The surface this binder covers is a mixed one: a loop rich in small and nonpolar side chains, flanked by helix and strand residues that include several arginines and a pair of acidic or polar neighbors. It belongs to a fungal thioredoxin-dependent peroxiredoxin, an enzyme that breaks down peroxides using electrons supplied by thioredoxin. All structures and outcomes here are computed by a structure prediction model; none has been tested by experiment.

The target, possibly one domain of the full protein, reads: MTISVGDTLPQCTLTYVPYDPNVSSTACPAPVPYNLGKELKGKKAVIFAIPGAFTPTCSEQHAPAFLEKFDELKKAGVDVIICTAANDGFVMGAFGRHLGVKDKIIMASEGGSDFFQQLGLTLDLSSRGMGIRSKRFALVVDDLKVTYVGVDEQGLDRSGPDAVLKSL
The starting binder, a 77-residue helical minibinder, reads: MSREEELEEIFERMEQAFYRGEYELAIAYAKELREKDPEFLARLIAEGMNSAKSPERASAYDFALAMFLDAYLREEQ

Predicted structure:
Amino acid sequence: MTISVGDTLPQCTLTYVPYDPNVSSTACPAPVPYNLGKELKGKKAVIFAIPGAFTPTCSEQHAPAFLEKFDELKKAGVDVIICTAANDGFVMGAFGRHLGVKDKIIMASEGGSDFFQQLGLTLDLSSRGMGIRSKRFALVVDDLKVTYVGVDEQGLDRSGPDAVLKSL
Amino acid sequence: MSREEELEEIFERMEQAFYRGEYELAIAYAKELREKDPEFLARLIAEGMNSAKSPERASAYDFALAMFLDAYLREEQ
Repeated sequence: MTISVGDTLPQCTLTYVPYDPNVSSTACPAPVPYNLGKELKGKKAVIFAIPGAFTPTCSEQHAPAFLEKFDELKKAGVDVIICTAANDGFVMGAFGRHLGVKDKIIMASEGGSDFFQQLGLTLDLSSRGMGIRSKRFALVVDDLKVTYVGVDEQGLDRSGPDAVLKSL
Repeated sequence: MSREEELEEIFERMEQAFYRGEYELAIAYAKELREKDPEFLARLIAEGMNSAKSPERASAYDFALAMFLDAYLREEQ
């Protein structure tokens, strides 16, 4: 069953590499847990997902678009912005450093957990050796309650920052 | 040098660039791998991730998947 507006965000622990401006770009800091229920309680969050880090579409459009609109999202009351993908936490951390997101976007690995499956937003590429990925989507979550769901089968429209801003 | 050895050498260069934080160079090597043999490399990556000797090696495989995923997504559009 696909996640809908009004649903409670499924409980899941993602992983991410915290931003540390004192850590060298050549260091590979280990990812740490990010418990969605604990971290997002009482907060307004945007969670968007990409089928894979470092793809030209994700690298050139989706995540950079949210970074560009960071100030507008904060003005609209968003406390936390999370980019998530099926990639492991080290790759998500590297992707964030590549894009220069710093502490503005949490780059979180779903990491073979069941978050996308619980949302009903998987893209199953197992037959091609690429595993189970996410569809391209965005959620707005207010104190763990879903207030917006945007899914893109092609391109970047409903899952982009403009659609998210309109929902706020 | 066999074709497989050539592909593995390019992958090692990609891996080294990725660890150094030279992401543009790592992307260029990953694109070269995809251009040379996309189907062989997809199978190699899937097998390598299942048997990776270290987390760092597994991450290099996961990074390289970006080029195969991108190609797949563009072909399905």

In the starting model, helices 1 and 2 of the binder lay F18, Y23 and I27 on the target's F54, with F18 and Y23 also reaching A94. Helix 4 supplies most of the rest. Its F63 and A66 meet F54, L69 sits among the target's P51, T55, M130 and R133, and Y72 lies against L125, R128 and M130. D62 forms a salt bridge with the target's R133 and hydrogen bonds with N87 and the backbone of D88, while E76 pairs with R128. This starting design is the first template.

The first variant carries F18N, F68Y and D70N. In the template, F18 on helix 1 packs against the target's F54, V91 and A94; on helix 4, F68 only grazes M130, and D70 lies against T55 and P56. The variant is far less likely to bind, by the model, and the template stays. None of the three new side chains is placed with confidence. Asparagine is polar and smaller than phenylalanine, so a weaker nonpolar contact at position 18 probably contributes, though the three substitutions cannot be separated.

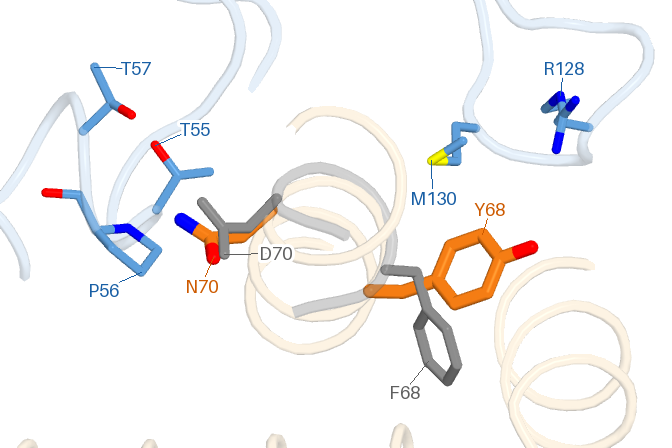
Close-up of D70N and F68Y laid onto the earlier design's pose, with the old side chains gray, the new ones orange and the target's T55, P56, T57, R128 and M130 blue. Here and below, any dashes link polar atoms that lie close in one sampled model; the description keeps to bonds found in a majority of the models.

The next variant combines R20H, E24A and A46F. R20, at the end of helix 1, brushes the target's T26; E24, on helix 2, brushes H98; A46, on helix 3, has no lasting contact with the target. By the score this variant is greatly inferior, and the template is kept. No reliable placement emerges for the new residues. The slight contacts of the old ones do not explain so large a drop.

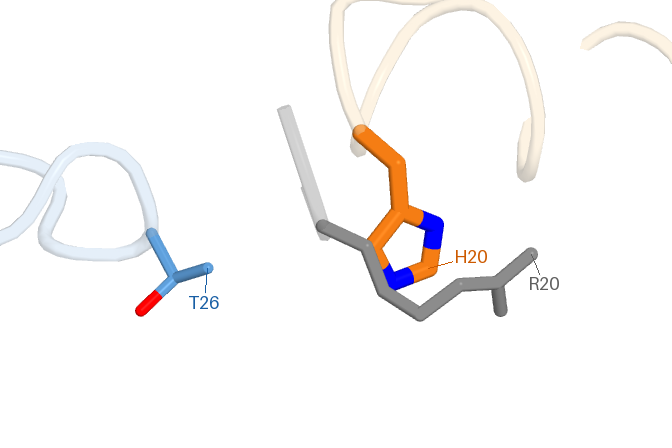
Close-up of R20H laid onto the earlier design's pose, with the target's T26.

A single substitution follows, L69F. The leucine sits midway along helix 4, against the target's P51, T55, M130 and R133. With phenylalanine there, the variant ranks far worse than the template, which remains in place. The model gives no trustworthy contacts for F69. Both residues are nonpolar, so the likelier problem is size: the bulkier aromatic ring may not fit where leucine does.

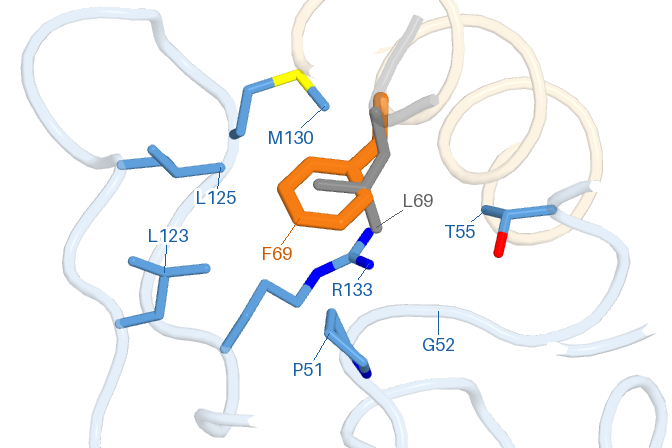
Close-up of L69F, with the target's P51, G52, T55, L123, L125, M130 and R133.

F18S, A66V and D70L come together in the next variant. F18 holds its place against the target's F54, V91 and A94, A66 touches F54 and T55, and D70 rests on T55 and P56. The result is a much poorer predicted binder, and the template does not change. Where the new side chains would settle is uncertain. Serine is small and polar, and its poor match to the nonpolar surface under position 18 may be part of the cause; the other two substitutions may matter as well.

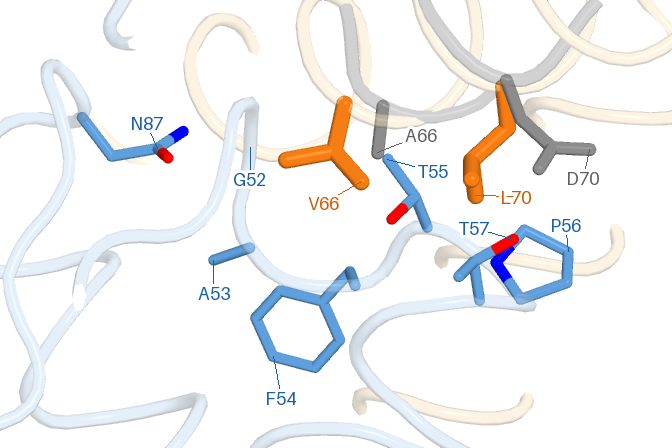
Close-up of D70L and A66V laid onto the earlier design's pose, with the target's G52, A53, F54, T55, P56, T57 and N87.

Another triple variant holds Y19W, E24V and L69S. Y19, on helix 1, skims the target's T26 and C28, and E24 skims H98, whereas L69 is well packed among P51, T55, M130 and R133. The model again ranks the variant far worse, leaving the template as it was. It offers no dependable contacts for W19, V24 or S69. Serine gives up most of leucine's nonpolar bulk, a plausible contributor to the loss, but not one this combination isolates.

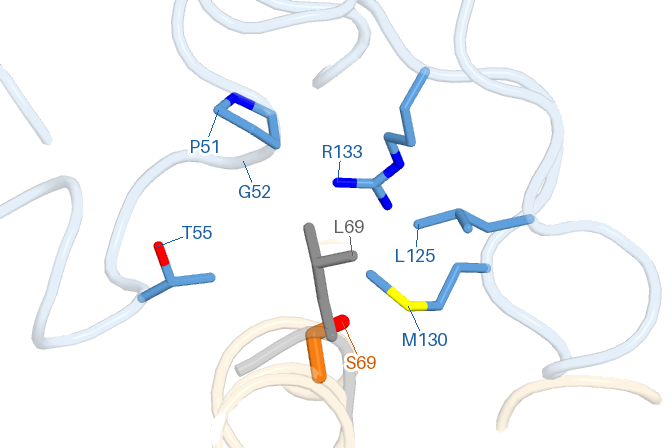
Close-up of L69S, with the target's P51, G52, T55, L125, M130 and R133.

F63R changes one residue of helix 4, a phenylalanine packed on the target's F54. The variant is far inferior by the score, so F63 stays. The arginine finds no confident position at the interface. Here the effect belongs to one substitution, and the likely reason is that a charged side chain is a poor replacement for an aromatic one against F54.

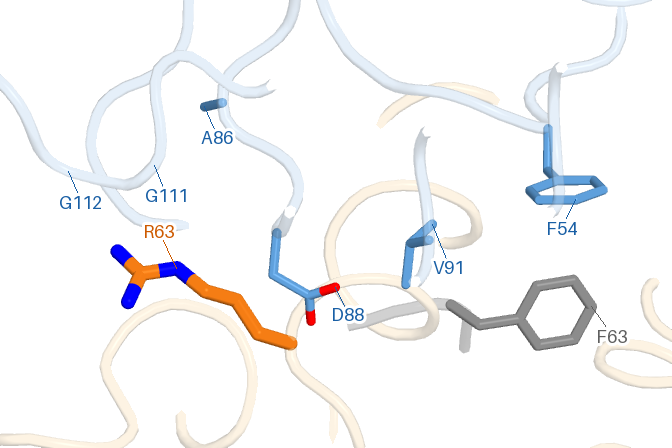
Close-up of F63R laid onto the earlier design's pose, with the target's F54, A86, D88, V91, G111 and G112.

Three helix 4 residues change in the next variant: D62S, Y72W and L73F. D62 forms the salt bridge with the target's R133, hydrogen bonds with N87 and the backbone of D88, and packs on N87 and V91, despite lying near the like charge of D88. Y72 covers L125, R128 and M130, and L73 meets P51. Binding is predicted to be far less likely, and the template is retained. None of the replacements has a reliable pose. Serine carries no charge and cannot keep the salt bridge, which may explain some of the loss.

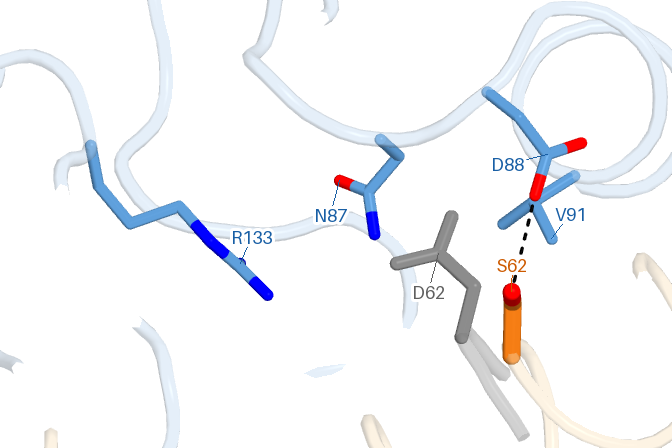
Close-up of D62S, with the target's N87, D88, V91 and R133.

I27H, S59L and D70M make up the next variant. On helix 2, I27 packs against the target's F54; on helix 4, S59 hydrogen-bonds to D88 and D70 lies on T55 and P56. This is a far poorer predicted binder than the template, which continues unchanged. The new contacts cannot be read with confidence. Leucine cannot replace serine's side-chain hydrogen bond to D88, one possible factor among the three substitutions.

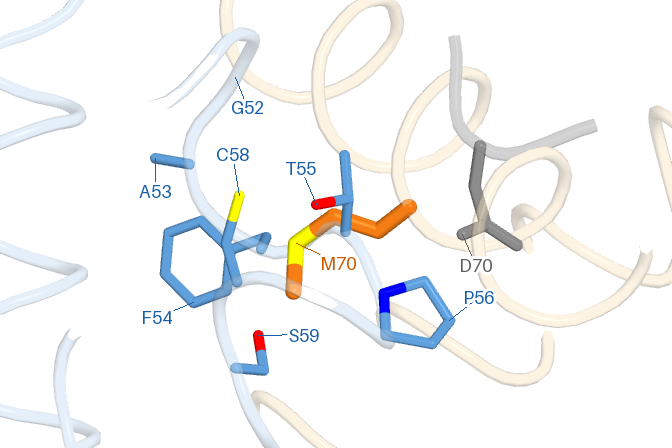
Close-up of D70M laid onto the earlier design's pose, with the target's G52, A53, F54, T55, P56, C58 and S59.

Next comes F68L alone. F68 lies on helix 4 at the margin of the interface, just reaching the target's M130. The variant ranks better, and L68 is carried forward in the new template. The leucine still only grazes M130. Elsewhere, the binder's E56 now packs on F90, while F18 loses V91, S59 loses its hydrogen bond to D88 and D62 loses its salt bridge with R133. These shifts, mostly losses, do not account for the gain.

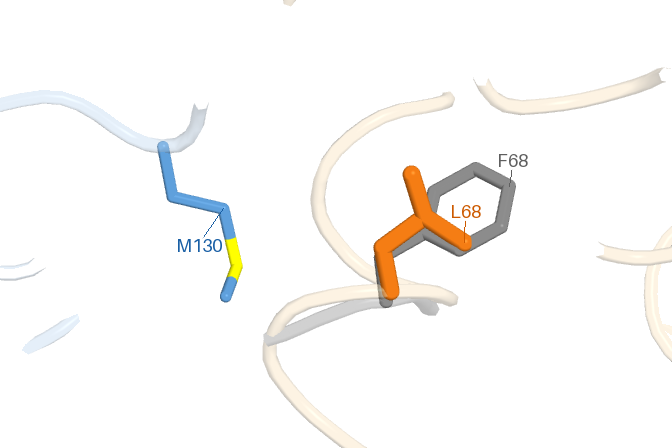
Close-up of F68L, with the target's M130.

On this template, a variant takes E56F, D62G and L73R. E56 packs on the target's F90; D62 keeps its hydrogen bonds with N87 and the backbone of D88, along with its packing on N87 and V91; L73 touches P51. By the model, the variant is much less likely to bind, and the template stands. No new contact is confidently predicted. Glycine has no side chain with which to replace the aspartate's interactions, a probable contributor, though the other two changes are not excluded.

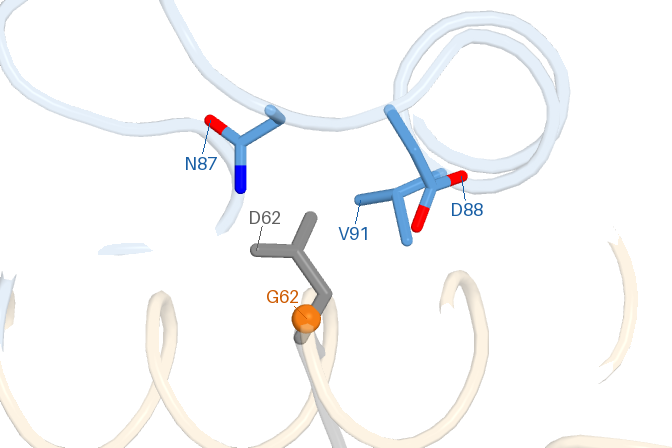
Close-up of D62G laid onto the earlier design's pose, with the target's N87, D88 and V91.

F63W, D70T and E76D are introduced together in the following variant. F63 packs on the target's F54, D70 on T55 and P56, and E76, near the end of helix 4, now merely skims Q154. The score places this variant far below the template, so all three old residues remain. Their replacements have no settled positions in the model. Tryptophan is aromatic like phenylalanine but larger, and crowding near F54 is one possibility that the combination leaves open.

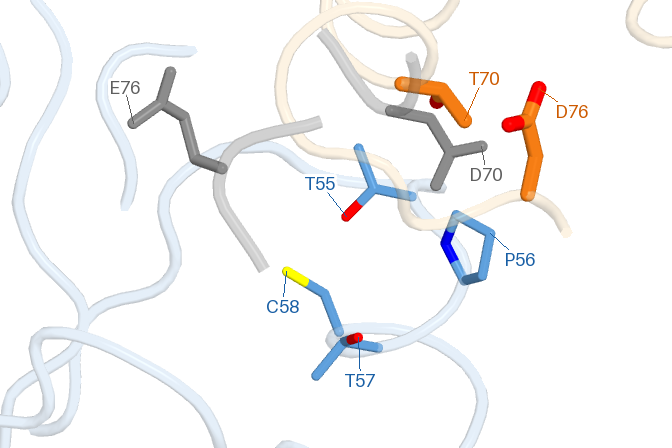
Close-up of D70T and E76D, with the target's T55, P56, T57 and C58.

E15K reverses a charge on helix 1, at a residue with no steady contact to the target. The variant is a better predicted binder than the template, and K15 is kept. The lysine does not touch the target either. The binder's D62 regains its salt bridge with R133, while Y72 gives up its packing on M130. The recovered salt bridge may help, but how a change at position 15 would bring it about is not visible in the contacts.

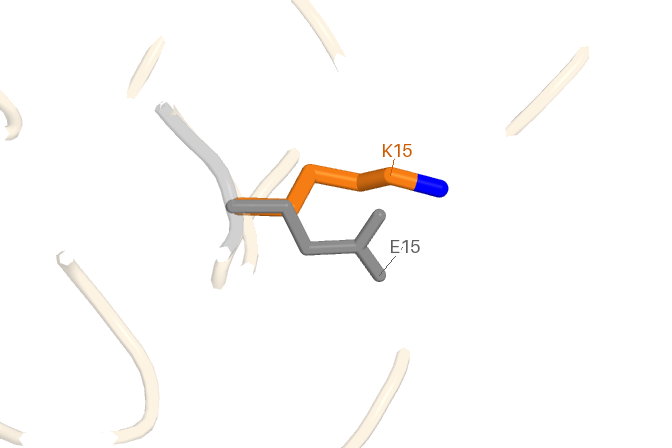
Close-up of E15K, where no target residue is close enough to be drawn.

R20L is again a single change on helix 1. In the current template R20 lightly touches the target's S25 and T26. With leucine in its place, the variant is far inferior by the score, and arginine is retained. L20 has no confidently modelled contacts. The substitution removes a positive charge, yet the old residue's faint contacts give no clear account of so large an effect.

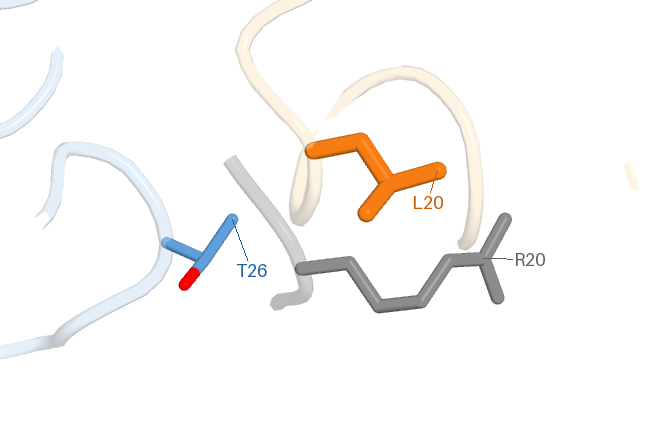
Close-up of R20L laid onto the earlier design's pose, with the target's T26.

E56I, L65K and Q77R form the next variant. E56 packs on the target's C28 and F90, L65 on M130, and Q77, in the loop at the binder's end, just reaches C58. The variant ranks better, and all three substitutions enter the template. I56 still packs on F90, K65 sits near the like charge of R133, and R77 lightly touches Q154. In addition, I27 packs on F54 again, L69 on P51, and E75 forms a salt bridge with R128. Nonpolar isoleucine is a reasonable partner for F90, but the gain belongs to the set, not to any one member.

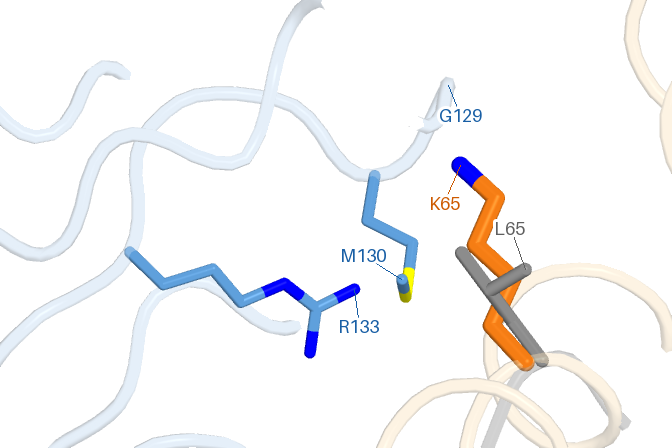
Close-up of L65K, with the target's G129, M130 and R133.

In the next variant, Y72R replaces a helix 4 tyrosine that packs on the target's L125 and R128. The model finds binding far less likely, and Y72 is kept. The arginine is given no dependable contacts. It would bring a positive charge toward the positively charged R128 while removing an aromatic ring, and either change could be unfavorable.

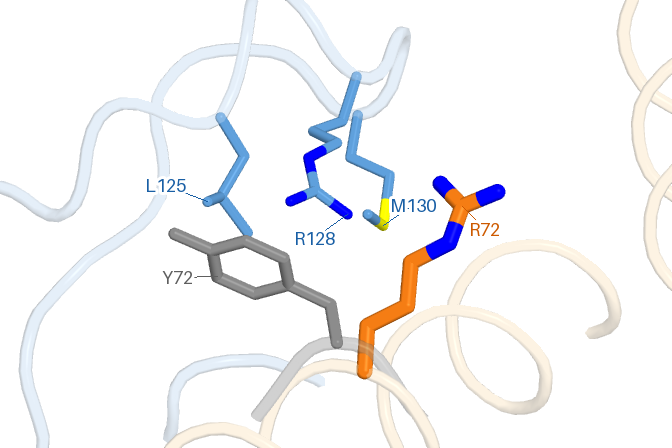
Close-up of Y72R laid onto the earlier design's pose, with the target's L125, R128 and M130.

L68Y then changes the residue that lightly meets the target's M130. This variant ranks worse, a plain step down but not a collapse, and L68 stays. The interface remains readable: Y68 packs on M130, Y72 adds a contact with L123, and K65 is no longer near the like charge of R133. Each of these looks favorable alone, so the contacts do not explain the decline. Added contact is not always added predicted affinity.

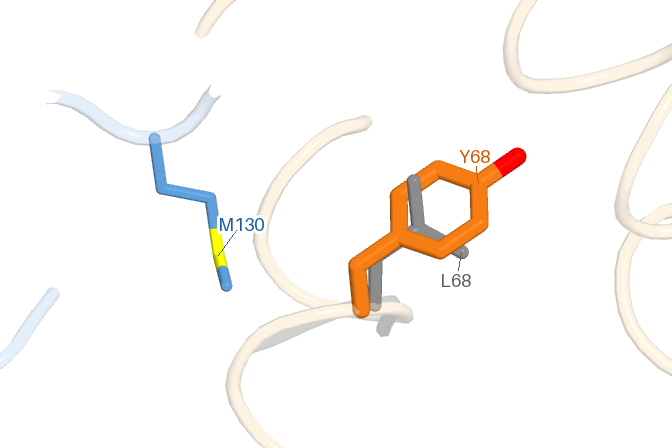
Close-up of L68Y, with the target's M130.

Three helix 4 substitutions follow in one variant: I56L, L73K and E75I. I56 packs on the target's F90, L73 on P51, and E75 holds the salt bridge with R128. The outcome is a far poorer predicted binder, and the template is unchanged. None of the new side chains is placed reliably. Isoleucine has no charge with which to keep the E75 salt bridge, a likely part of the loss, though the other substitutions may share in it.

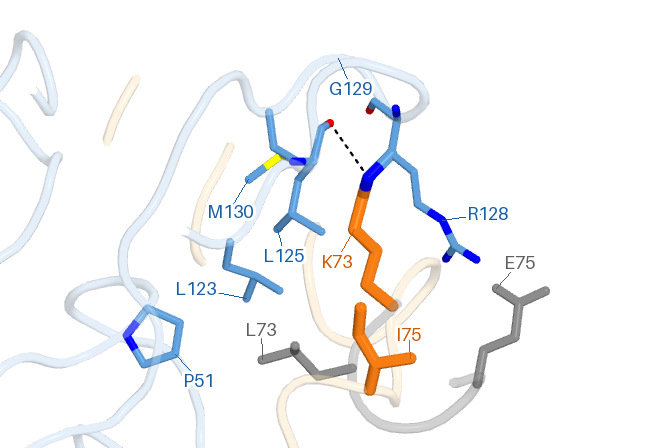
Close-up of L73K and E75I, with the target's P51, L123, L125, R128, G129 and M130.

F18A, on its own, trims the helix 1 phenylalanine that packs on the target's F54 and A94. The variant ranks far worse, and F18 remains. No confident contacts replace the lost ones. Alanine is nonpolar but much smaller, so the likely deficit is the bulk and aromatic surface that phenylalanine lays on F54.

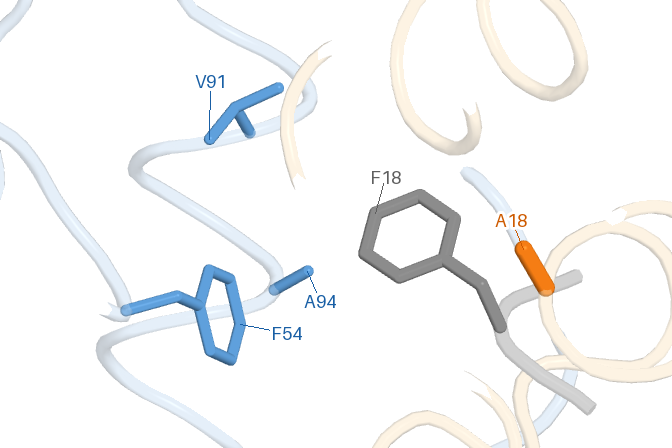
Close-up of F18A, with the target's F54, V91 and A94.

The last template is therefore the best design overall. It differs from the start by F68L, E15K, E56I, L65K and Q77R, and it is predicted to be a far better binder, with a confidently modelled interface.

The final binder reads: MSREEELEEIFERMKQAFYRGEYELAIAYAKELREKDPEFLARLIAEGMNSAKSPIRASAYDFAKAMLLDAYLREER

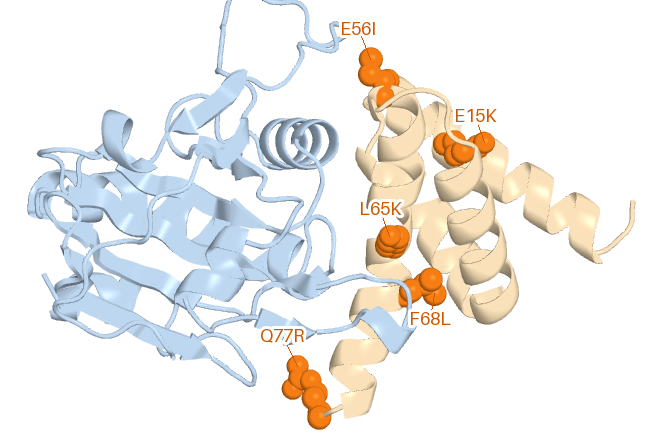
The whole final complex, with the target pale blue, the binder pale orange and the side chains that differ from the start shown as orange spheres.

What the predictions favor is a binder that meets the target's F54 with nonpolar, largely aromatic side chains. F18 and F63 carry much of this contact: alanine at 18 and arginine at 63 each cause a large loss alone. Y23, I27 and A66 complete the group, though I27 and A66 changed only in company. L69 calls for a medium-sized nonpolar residue beside P51, T55 and M130; phenylalanine alone is strongly disfavored, and serine fares badly within a set.

Near N87, D88 and R133, an acid at position 62 suits the mixture of hydrogen bonding and charge, although its replacements always came with others. Y72 should stay aromatic and uncharged beside L125 and R128, since arginine alone is heavily penalized; tryptophan was seen only in a losing set. An acid at position 75 can pair with R128, and a nonpolar residue at 56 can face F90. Isoleucine there belongs to a winning set, while leucine and phenylalanine appear only in losing ones. D70 and L73 are also best left alone, with the same caution about grouped changes.

Contact alone is an incomplete guide. At position 68, leucine outranks both phenylalanine and tyrosine despite its slight touch; K15 helps without reaching the target; and R20 matters in the model for reasons its contacts do not show. The predictions advise against polar or undersized residues facing F54, positive charge brought toward R128 at position 72, and the assumption that a larger side chain at the edge must bind better.